Designing a nanobody against a DUF503 protein

How does a binder hold on to a surface that is both charged and greasy? The site on this DUF503 domain-containing protein from Syntrophomonadaceae spans helix and strand, mixing several acidic side chains and a lysine with leucines and aromatic rings. Covering the nonpolar parts releases water, which is favorable, but any polar group buried along the way needs a new partner.

The target sequence is: MEVIIMYILYGSANIYLPYSSSLKDKRKIIQSIIARIRKRFNISIAEVEFNDLRQRGKLGFAAVAASYGEAELFLTSIKEVLDLHLDDIEITDFDYKILS

The starting nanobody is: EVQLVESGGGLVEAGGSLRLSCVASGLISAIFAMAWFRQVPGQEREFVSHIRWSRGSTYYADSVKGRFTISRDNAKNAMYLQMNELKPDDTAVYYCAASSIATRRGDIESVYSFWGQGTQVTVSS

Predicted complex (target, then binder):
Amino acid sequence: MEVIIMYILYGSANIYLPYSSSLKDKRKIIQSIIARIRKRFNISIAEVEFNDLRQRGKLGFAAVAASYGEAELFLTSIKEVLDLHLDDIEITDFDYKILS
Amino acid sequence: EVQLVESGGGLVEAGGSLRLSCVASGLISAIFAMAWFRQVPGQEREFVSHIRWSRGSTYYADSVKGRFTISRDNAKNAMYLQMNELKPDDTAVYYCAASSIATRRGDIESVYSFWGQGTQVTVSS
């Protein structure tokens, strides 16, 4: 029996938006983050929790990788994009798993 | 889940140099930043320097600017502190720290959830 080896990355990031004064303000920031993450790699990502709160959000993400190193590259890319937005957000929790 | 191991401390004459190392292991993909703090017995722990893990941006306390350099080697999951022109006032236990949150306030002790055991640096006159 052959064993098919692939890696599944999934996780979430809790986001605090201290300067957001409306859902429209939050949505603009969240969509910018999502678009930038998608630009480099084919990562599935969406706001999955706190959609009705103006100052909080939770991004859920998932991707299929051919190797553990590729999954780590996806993680690094996600973290780099979040770090670029630190003028607008804080990351209060970051959690992930890599399944094989 | 993150273990930090410092090395490189010791005794050095004033004006000399030391290089501290901190190697991270465990759930290292959760780290957003790493830092050095130092503590003299009987005093509060003092911020020295931090580095953002993904972007490599650095920040220094005024007391060490121009003399200390923080750097990283992501392939080795290591952070370094090059300490030049050491003064007796630099004598302290130096701690490596890491954070799983991202904030602009990387100089605040409470941001860091993971800490090493510390390494003694002693600068003699």

All structures and changes in binding described here are computed, and none is measured. Numbering runs sequentially along each chain, not by an antibody scheme.

All three binding loops of the nanobody take part. In CDR1, Leu27 and Ser29 lie against the target's Tyr96, Ser29 and Ile31 make backbone hydrogen bonds to its Lys79, and Phe32 rests on its Lys79, Ile91 and Phe94. In CDR2, Arg52 and Arg55 form salt bridges with the target's Asp83. In CDR3, Ala102 pairs backbone to backbone with the target's Ile91. Each mutant is made from the best design so far and compared with it.

What do F32R in CDR1 and S54A in CDR2 do together?

Result: a predicted loss. The binder's Phe32 gives up a ring suited to the target's Ile91 and Phe94 for a positive charge, plausibly unwelcome near Lys79, while Ser54 loses its hydroxyl beside the target's Glu80. The mutant cannot be placed reliably, so its contacts are unknown and neither substitution can be singled out.

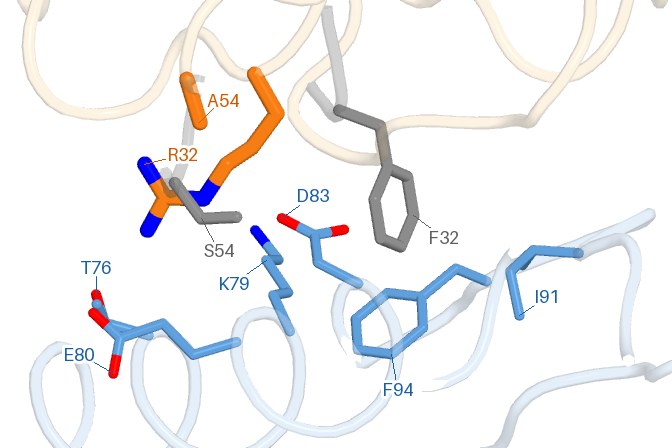
F32R and S54A near the target's Lys79, Glu80, Ile91 and Phe94, with old side chains gray, new ones orange and target residues blue. Each close-up shows one of several predicted models, with close polar atoms joined by dashes; the discussion ignores those that don't recur across predictions.

How does T103R, in CDR3, fare?

Result: predicted affinity is about the same. Thr103 lies against the target's Glu90, and arginine adds a salt bridge to it, but the binder's Arg104 loses touch with the target's Leu86. The two effects may cancel, or an exposed ion pair may be worth little. Threonine stays.

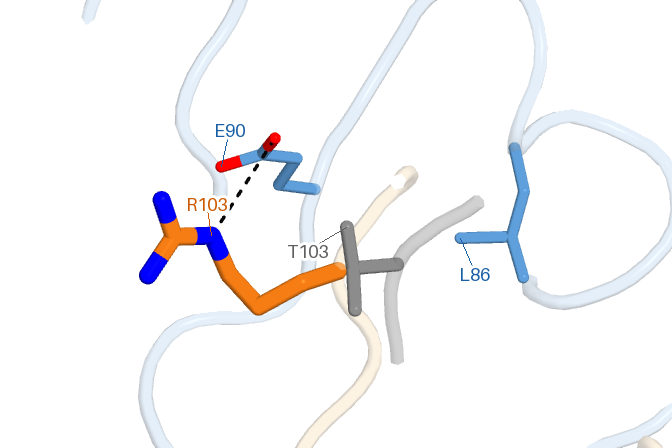
T103R with the target's Leu86 and Glu90.

And the opposite charge, T103D?

Result: the modelled interaction gets weaker. No dependable structure emerges, but repulsion from the target's Glu90 is a reasonable inference, since this position tolerates a positive charge.

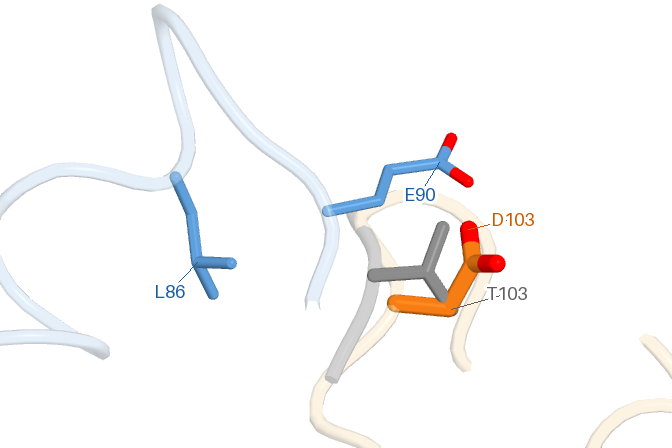
T103D laid onto the earlier design's pose, with the target's Leu86 and Glu90.

What about F32V with R52H, in CDR2?

Result: predicted affinity is lower, and the mutant's placement is uncertain. Valine has less reach than Phe32 toward the target's Ile91 and Phe94. Histidine, short and mostly neutral, is unlikely to replace Arg52's salt bridge with the target's Asp83. Either could account for the loss.

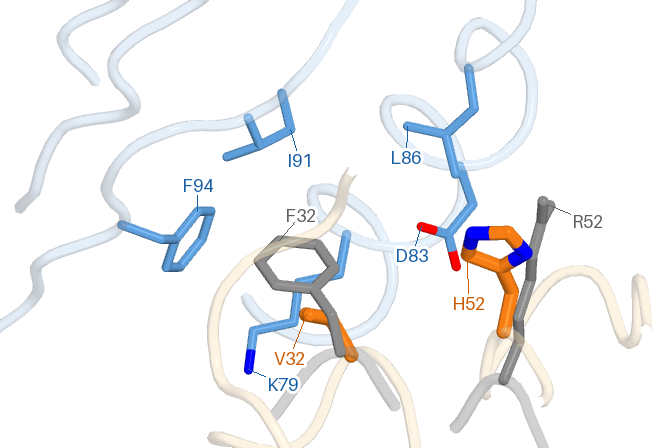
F32V and R52H with the target's Lys79, Asp83, Ile91 and Phe94.

What happens with S29G in CDR1 and I101R in CDR3?

Result: a large predicted gain. Gly29 keeps the backbone hydrogen bond to the target's Lys79 and adds one to Tyr96, perhaps because glycine lets the loop settle closer. Arg101 lies against the target's Thr92 as isoleucine did, though its charge may suit the acidic surroundings. The binder's Phe32 also reaches the target's Leu82. The credit cannot be divided, and both substitutions are carried forward.

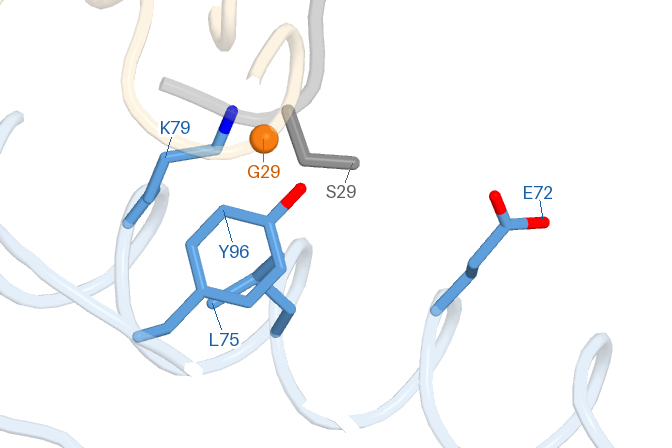
S29G with the target's Glu72, Leu75, Lys79 and Tyr96.

How does CDR1 respond to I28T and G29L?

Result: the modelled interaction weakens. Residue 28 only grazes the target's Lys79 and Tyr96, before and after. Leu29 lies against the target's Glu72, Leu75 and Tyr96 but loses the backbone hydrogen bond to Tyr96, which suggests that added bulk is a poor trade here.

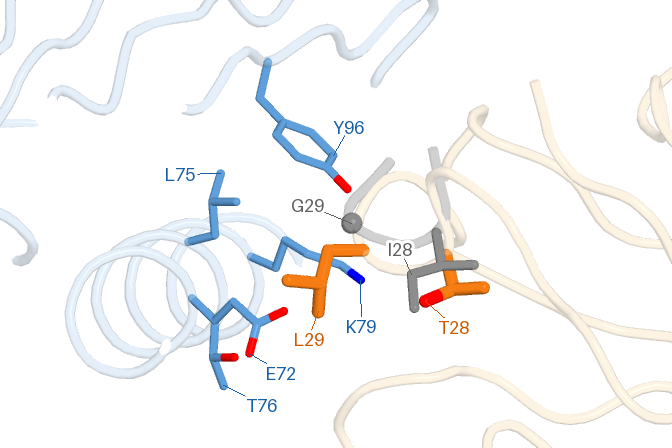
I28T and G29L with the target's Glu72, Leu75, Lys79 and Tyr96.

What comes of G29D with S54I?

Result: lower predicted affinity. Asp29 preserves glycine's backbone hydrogen bonds but brings a negative charge close to the target's Glu72. Ile54 extends serine's contact with the target's Glu80 to Lys79 and Asp83. Repulsion is a plausible cause, though the isoleucine is not tested alone.

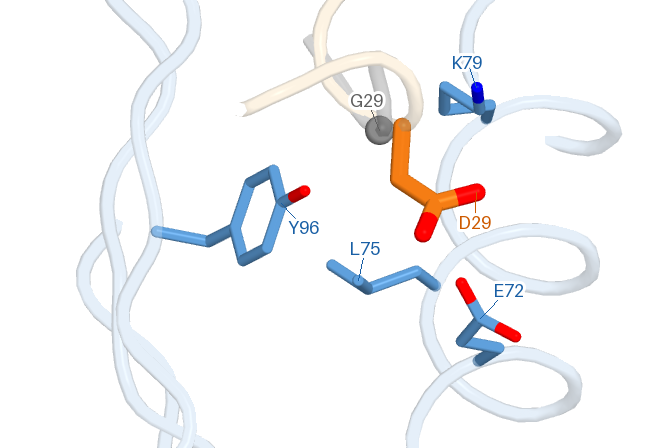
G29D with the target's Glu72, Leu75, Lys79 and Tyr96.

How about two conservative substitutions, G29A and R52K?

Result: predicted affinity falls sharply, and the complex has no trustworthy arrangement. Alanine restricts the backbone where Gly29 bonds to the target's Lys79 and Tyr96. Lysine keeps the charge but lacks the flat, branched tip of Arg52, which pairs with the target's Asp83 while the side chain also touches Leu86. Either change may matter.

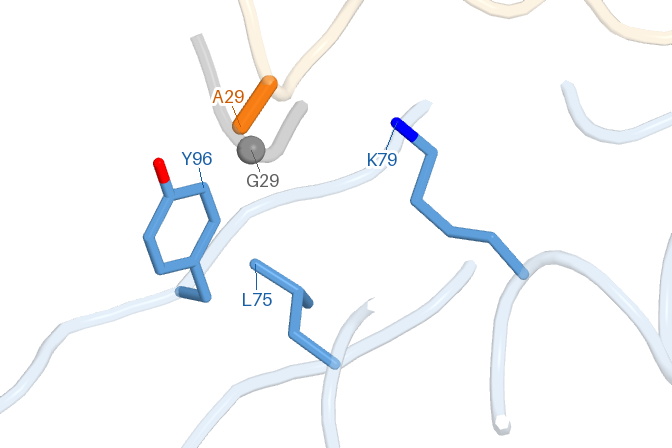
G29A with the target's Leu75, Lys79 and Tyr96.

What do two aromatic rings do, A30F in CDR1 and S100Y in CDR3?

Result: a large predicted loss. Both positions had only skimmed the target. Now Phe30 lies against its Phe94, Asp95 and Tyr96, and Tyr100 against its Asp93. Elsewhere the binder loses Arg52's salt bridge to Asp83, Leu27's contact with Tyr96 and Arg104's with Leu86, as though the rings lever it out of position.

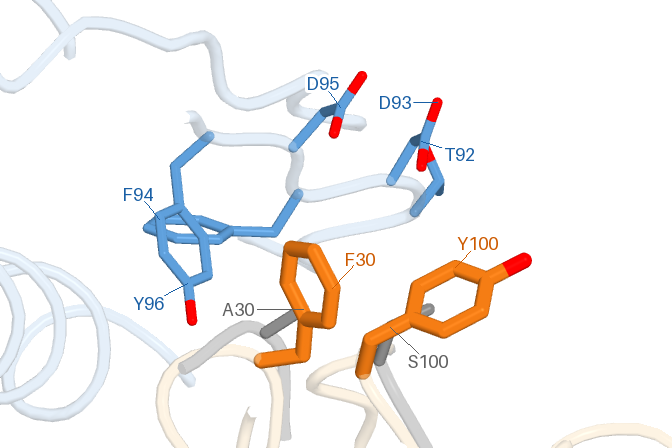
A30F and S100Y with the target's Asp93, Phe94, Asp95 and Tyr96.

What if G29A is paired with S54L?

Result: the modelled interaction gets much weaker. Ala29 touches the target's Leu75 and Tyr96 but loses the backbone hydrogen bond to Tyr96. Leu54 adds contact with the target's Lys79, while the binder's Arg104 leaves Leu86. Both mutants containing G29A fare very poorly, which casts suspicion on that methyl group without isolating it.

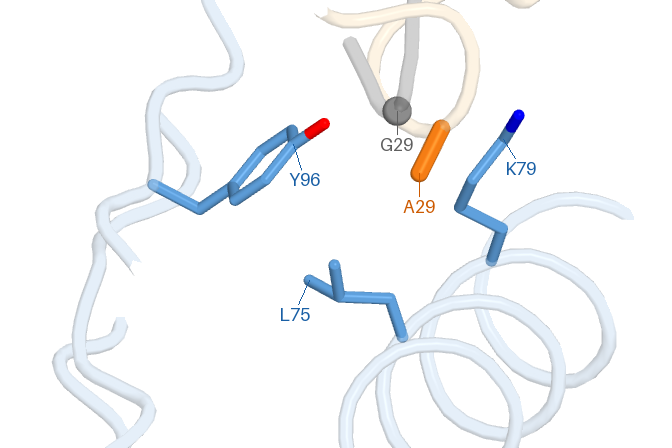
G29A with the target's Leu75, Lys79 and Tyr96.

Where do F32W and S54Y lead?

Result: to a predicted loss. Trp32 touches the same target residues as phenylalanine, and Tyr54 gains a hydrogen bond to the target's Lys79. However, Gly29's bond to the target's Tyr96 and Arg101's contact with Thr92 disappear. Again, larger rings seem to disturb the fit elsewhere.

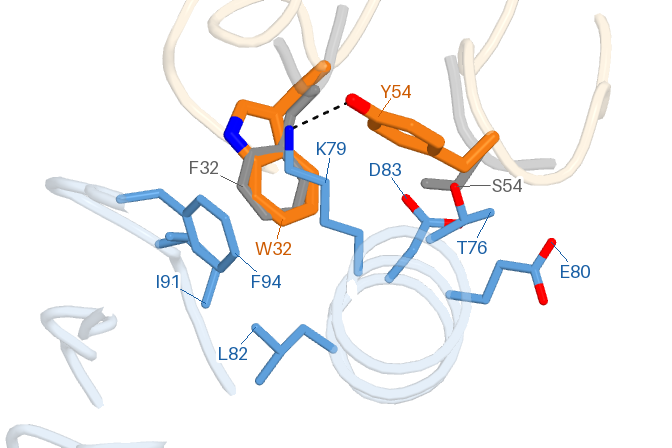
F32W and S54Y with the target's Lys79, Glu80, Leu82, Ile91 and Phe94.

And F32L with S54N?

Result: predicted affinity drops. Leu32 no longer reaches the target's Leu82, and Asn54 only brushes Glu80. The binder's Ser100 gains a backbone-to-backbone hydrogen bond with the target's Phe94, apparently too little to offset the looser packing.

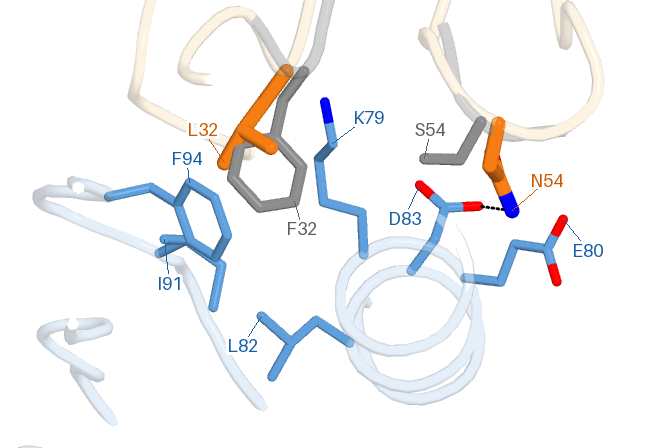
F32L and S54N with the target's Lys79, Glu80, Leu82, Ile91 and Phe94.

What does S54V do by itself?

Result: the modelled interaction gets stronger. Val54 lies against the target's Lys79 as well as Glu80, although the binder's Arg52 loses its contact with Leu86. Charged side chains have nonpolar stems, and valine probably covers these better than serine. Isoleucine and leucine also reach Lys79, but their accompanying substitutions at position 29 may have masked any benefit. Val54 is kept.

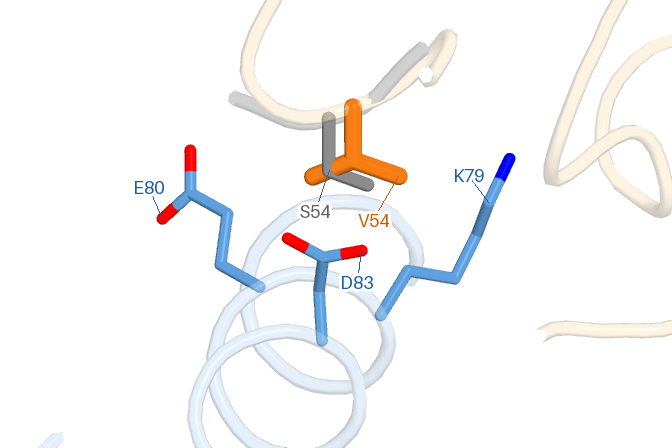
S54V with the target's Lys79, Glu80 and Asp83.

What follows from F32I with T103A?

Result: a steep predicted loss, with no reliable structure to inspect. Isoleucine replaces the ring that spans the target's Lys79, Leu82, Ile91 and Phe94. Alanine removes the hydroxyl of Thr103, which in the best design so far hydrogen-bonds to the target's Glu90. Both are plausible costs.

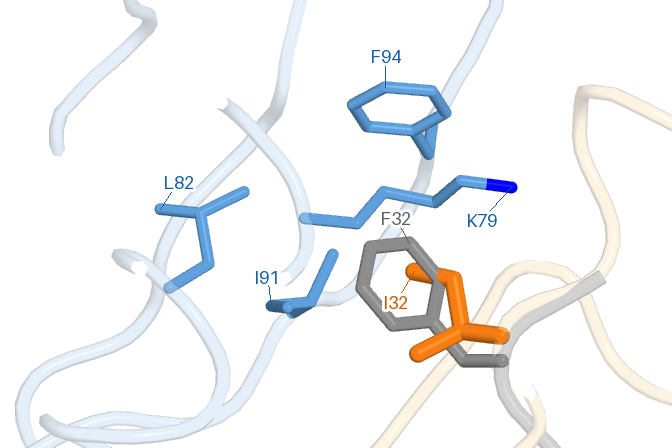
F32I with the target's Lys79, Leu82, Ile91 and Phe94.

How do G29Y and S100P perform?

Result: predicted affinity is lower. Tyr29 keeps the backbone hydrogen bonds, touches the target's Leu75 and hydrogen-bonds to Glu72. Pro100, like serine, makes little contact. The binder's Ile28, Val54 and Arg55 gain interactions, while Phe32 loses the target's Leu82 and Arg104 loses Leu86. These mixed changes do not clearly explain the outcome.

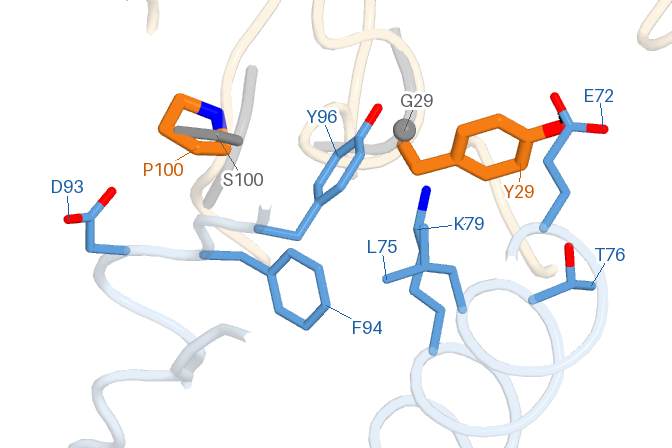
G29Y and S100P with the target's Glu72, Leu75, Lys79, Asp93, Phe94 and Tyr96.

What is the effect of A30S alone?

Result: essentially no predicted change. Serine, like alanine, only skims the target's Lys79, Phe94 and Tyr96, and its hydroxyl gains no hydrogen bond to them. Alanine stays.

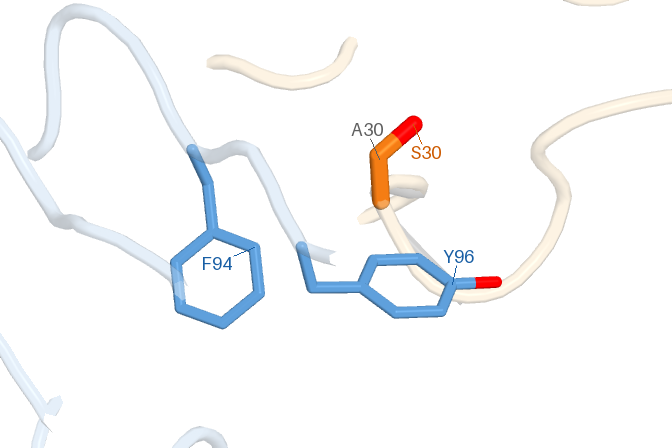
A30S with the target's Phe94 and Tyr96.

What about I28V with S100N?

Result: a predicted gain, and both substitutions are kept. Val28 remains peripheral. Where serine made only glancing contact, Asn100 hydrogen-bonds to the target's Asp93 and to the backbone of Phe94, a natural role for an amide that can both donate and accept. The binder's Ala30 now meets the target's Tyr96, Val54 meets Asp83, and Arg55 bonds to Asp83's backbone, while Phe32 loses Ile91. Asparagine is the likelier contributor, but it is not tested alone.

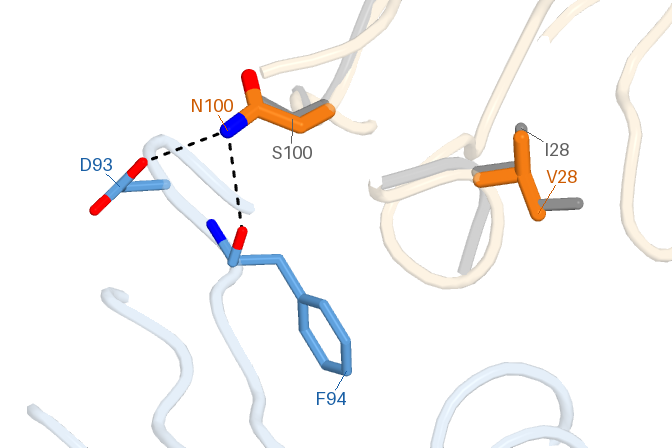
I28V and S100N with the target's Asp93 and Phe94.

This mutant is the best design overall, carrying I28V, S29G, S54V, S100N and I101R. Its predicted affinity is far higher than that of the starting nanobody, though the modelled interface is only moderately certain.

Its sequence is: EVQLVESGGGLVEAGGSLRLSCVASGLVGAIFAMAWFRQVPGQEREFVSHIRWVRGSTYYADSVKGRFTISRDNAKNAMYLQMNELKPDDTAVYYCAASNRATRRGDIESVYSFWGQGTQVTVSS

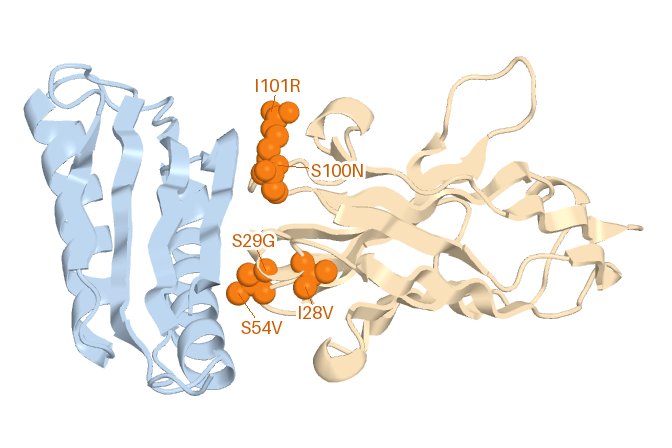
The whole final complex, with the target pale blue, the binder pale orange and side chains that differ from the start as orange spheres.

So what does this target want from a binder? In CDR1, the predictions favor glycine at 29, with backbone hydrogen bonds to the target's Lys79 and Tyr96, a small residue at 30, and phenylalanine at 32 against the target's Lys79 and Phe94. In CDR2, they favor arginines at 52 and 55 to pair with the target's Asp83, and a compact nonpolar valine at 54 beside its Lys79 and Glu80.

In CDR3, they favor asparagine at 100 to bond with the target's Asp93 and Phe94, with Arg101 against its Thr92, Ala102 pairing with the backbone of its Ile91, and Arg104 against its Leu86. Threonine or arginine serves at 103.

The predictions argue against negative charges near the target's Glu72 and Glu90, against replacing the binder's Gly29, Phe32 or Arg52, and against bulky rings that add local contacts at the expense of established ones. Most of these warnings come from paired substitutions and are less secure than the single-substitution evidence for Val54 and against Asp103.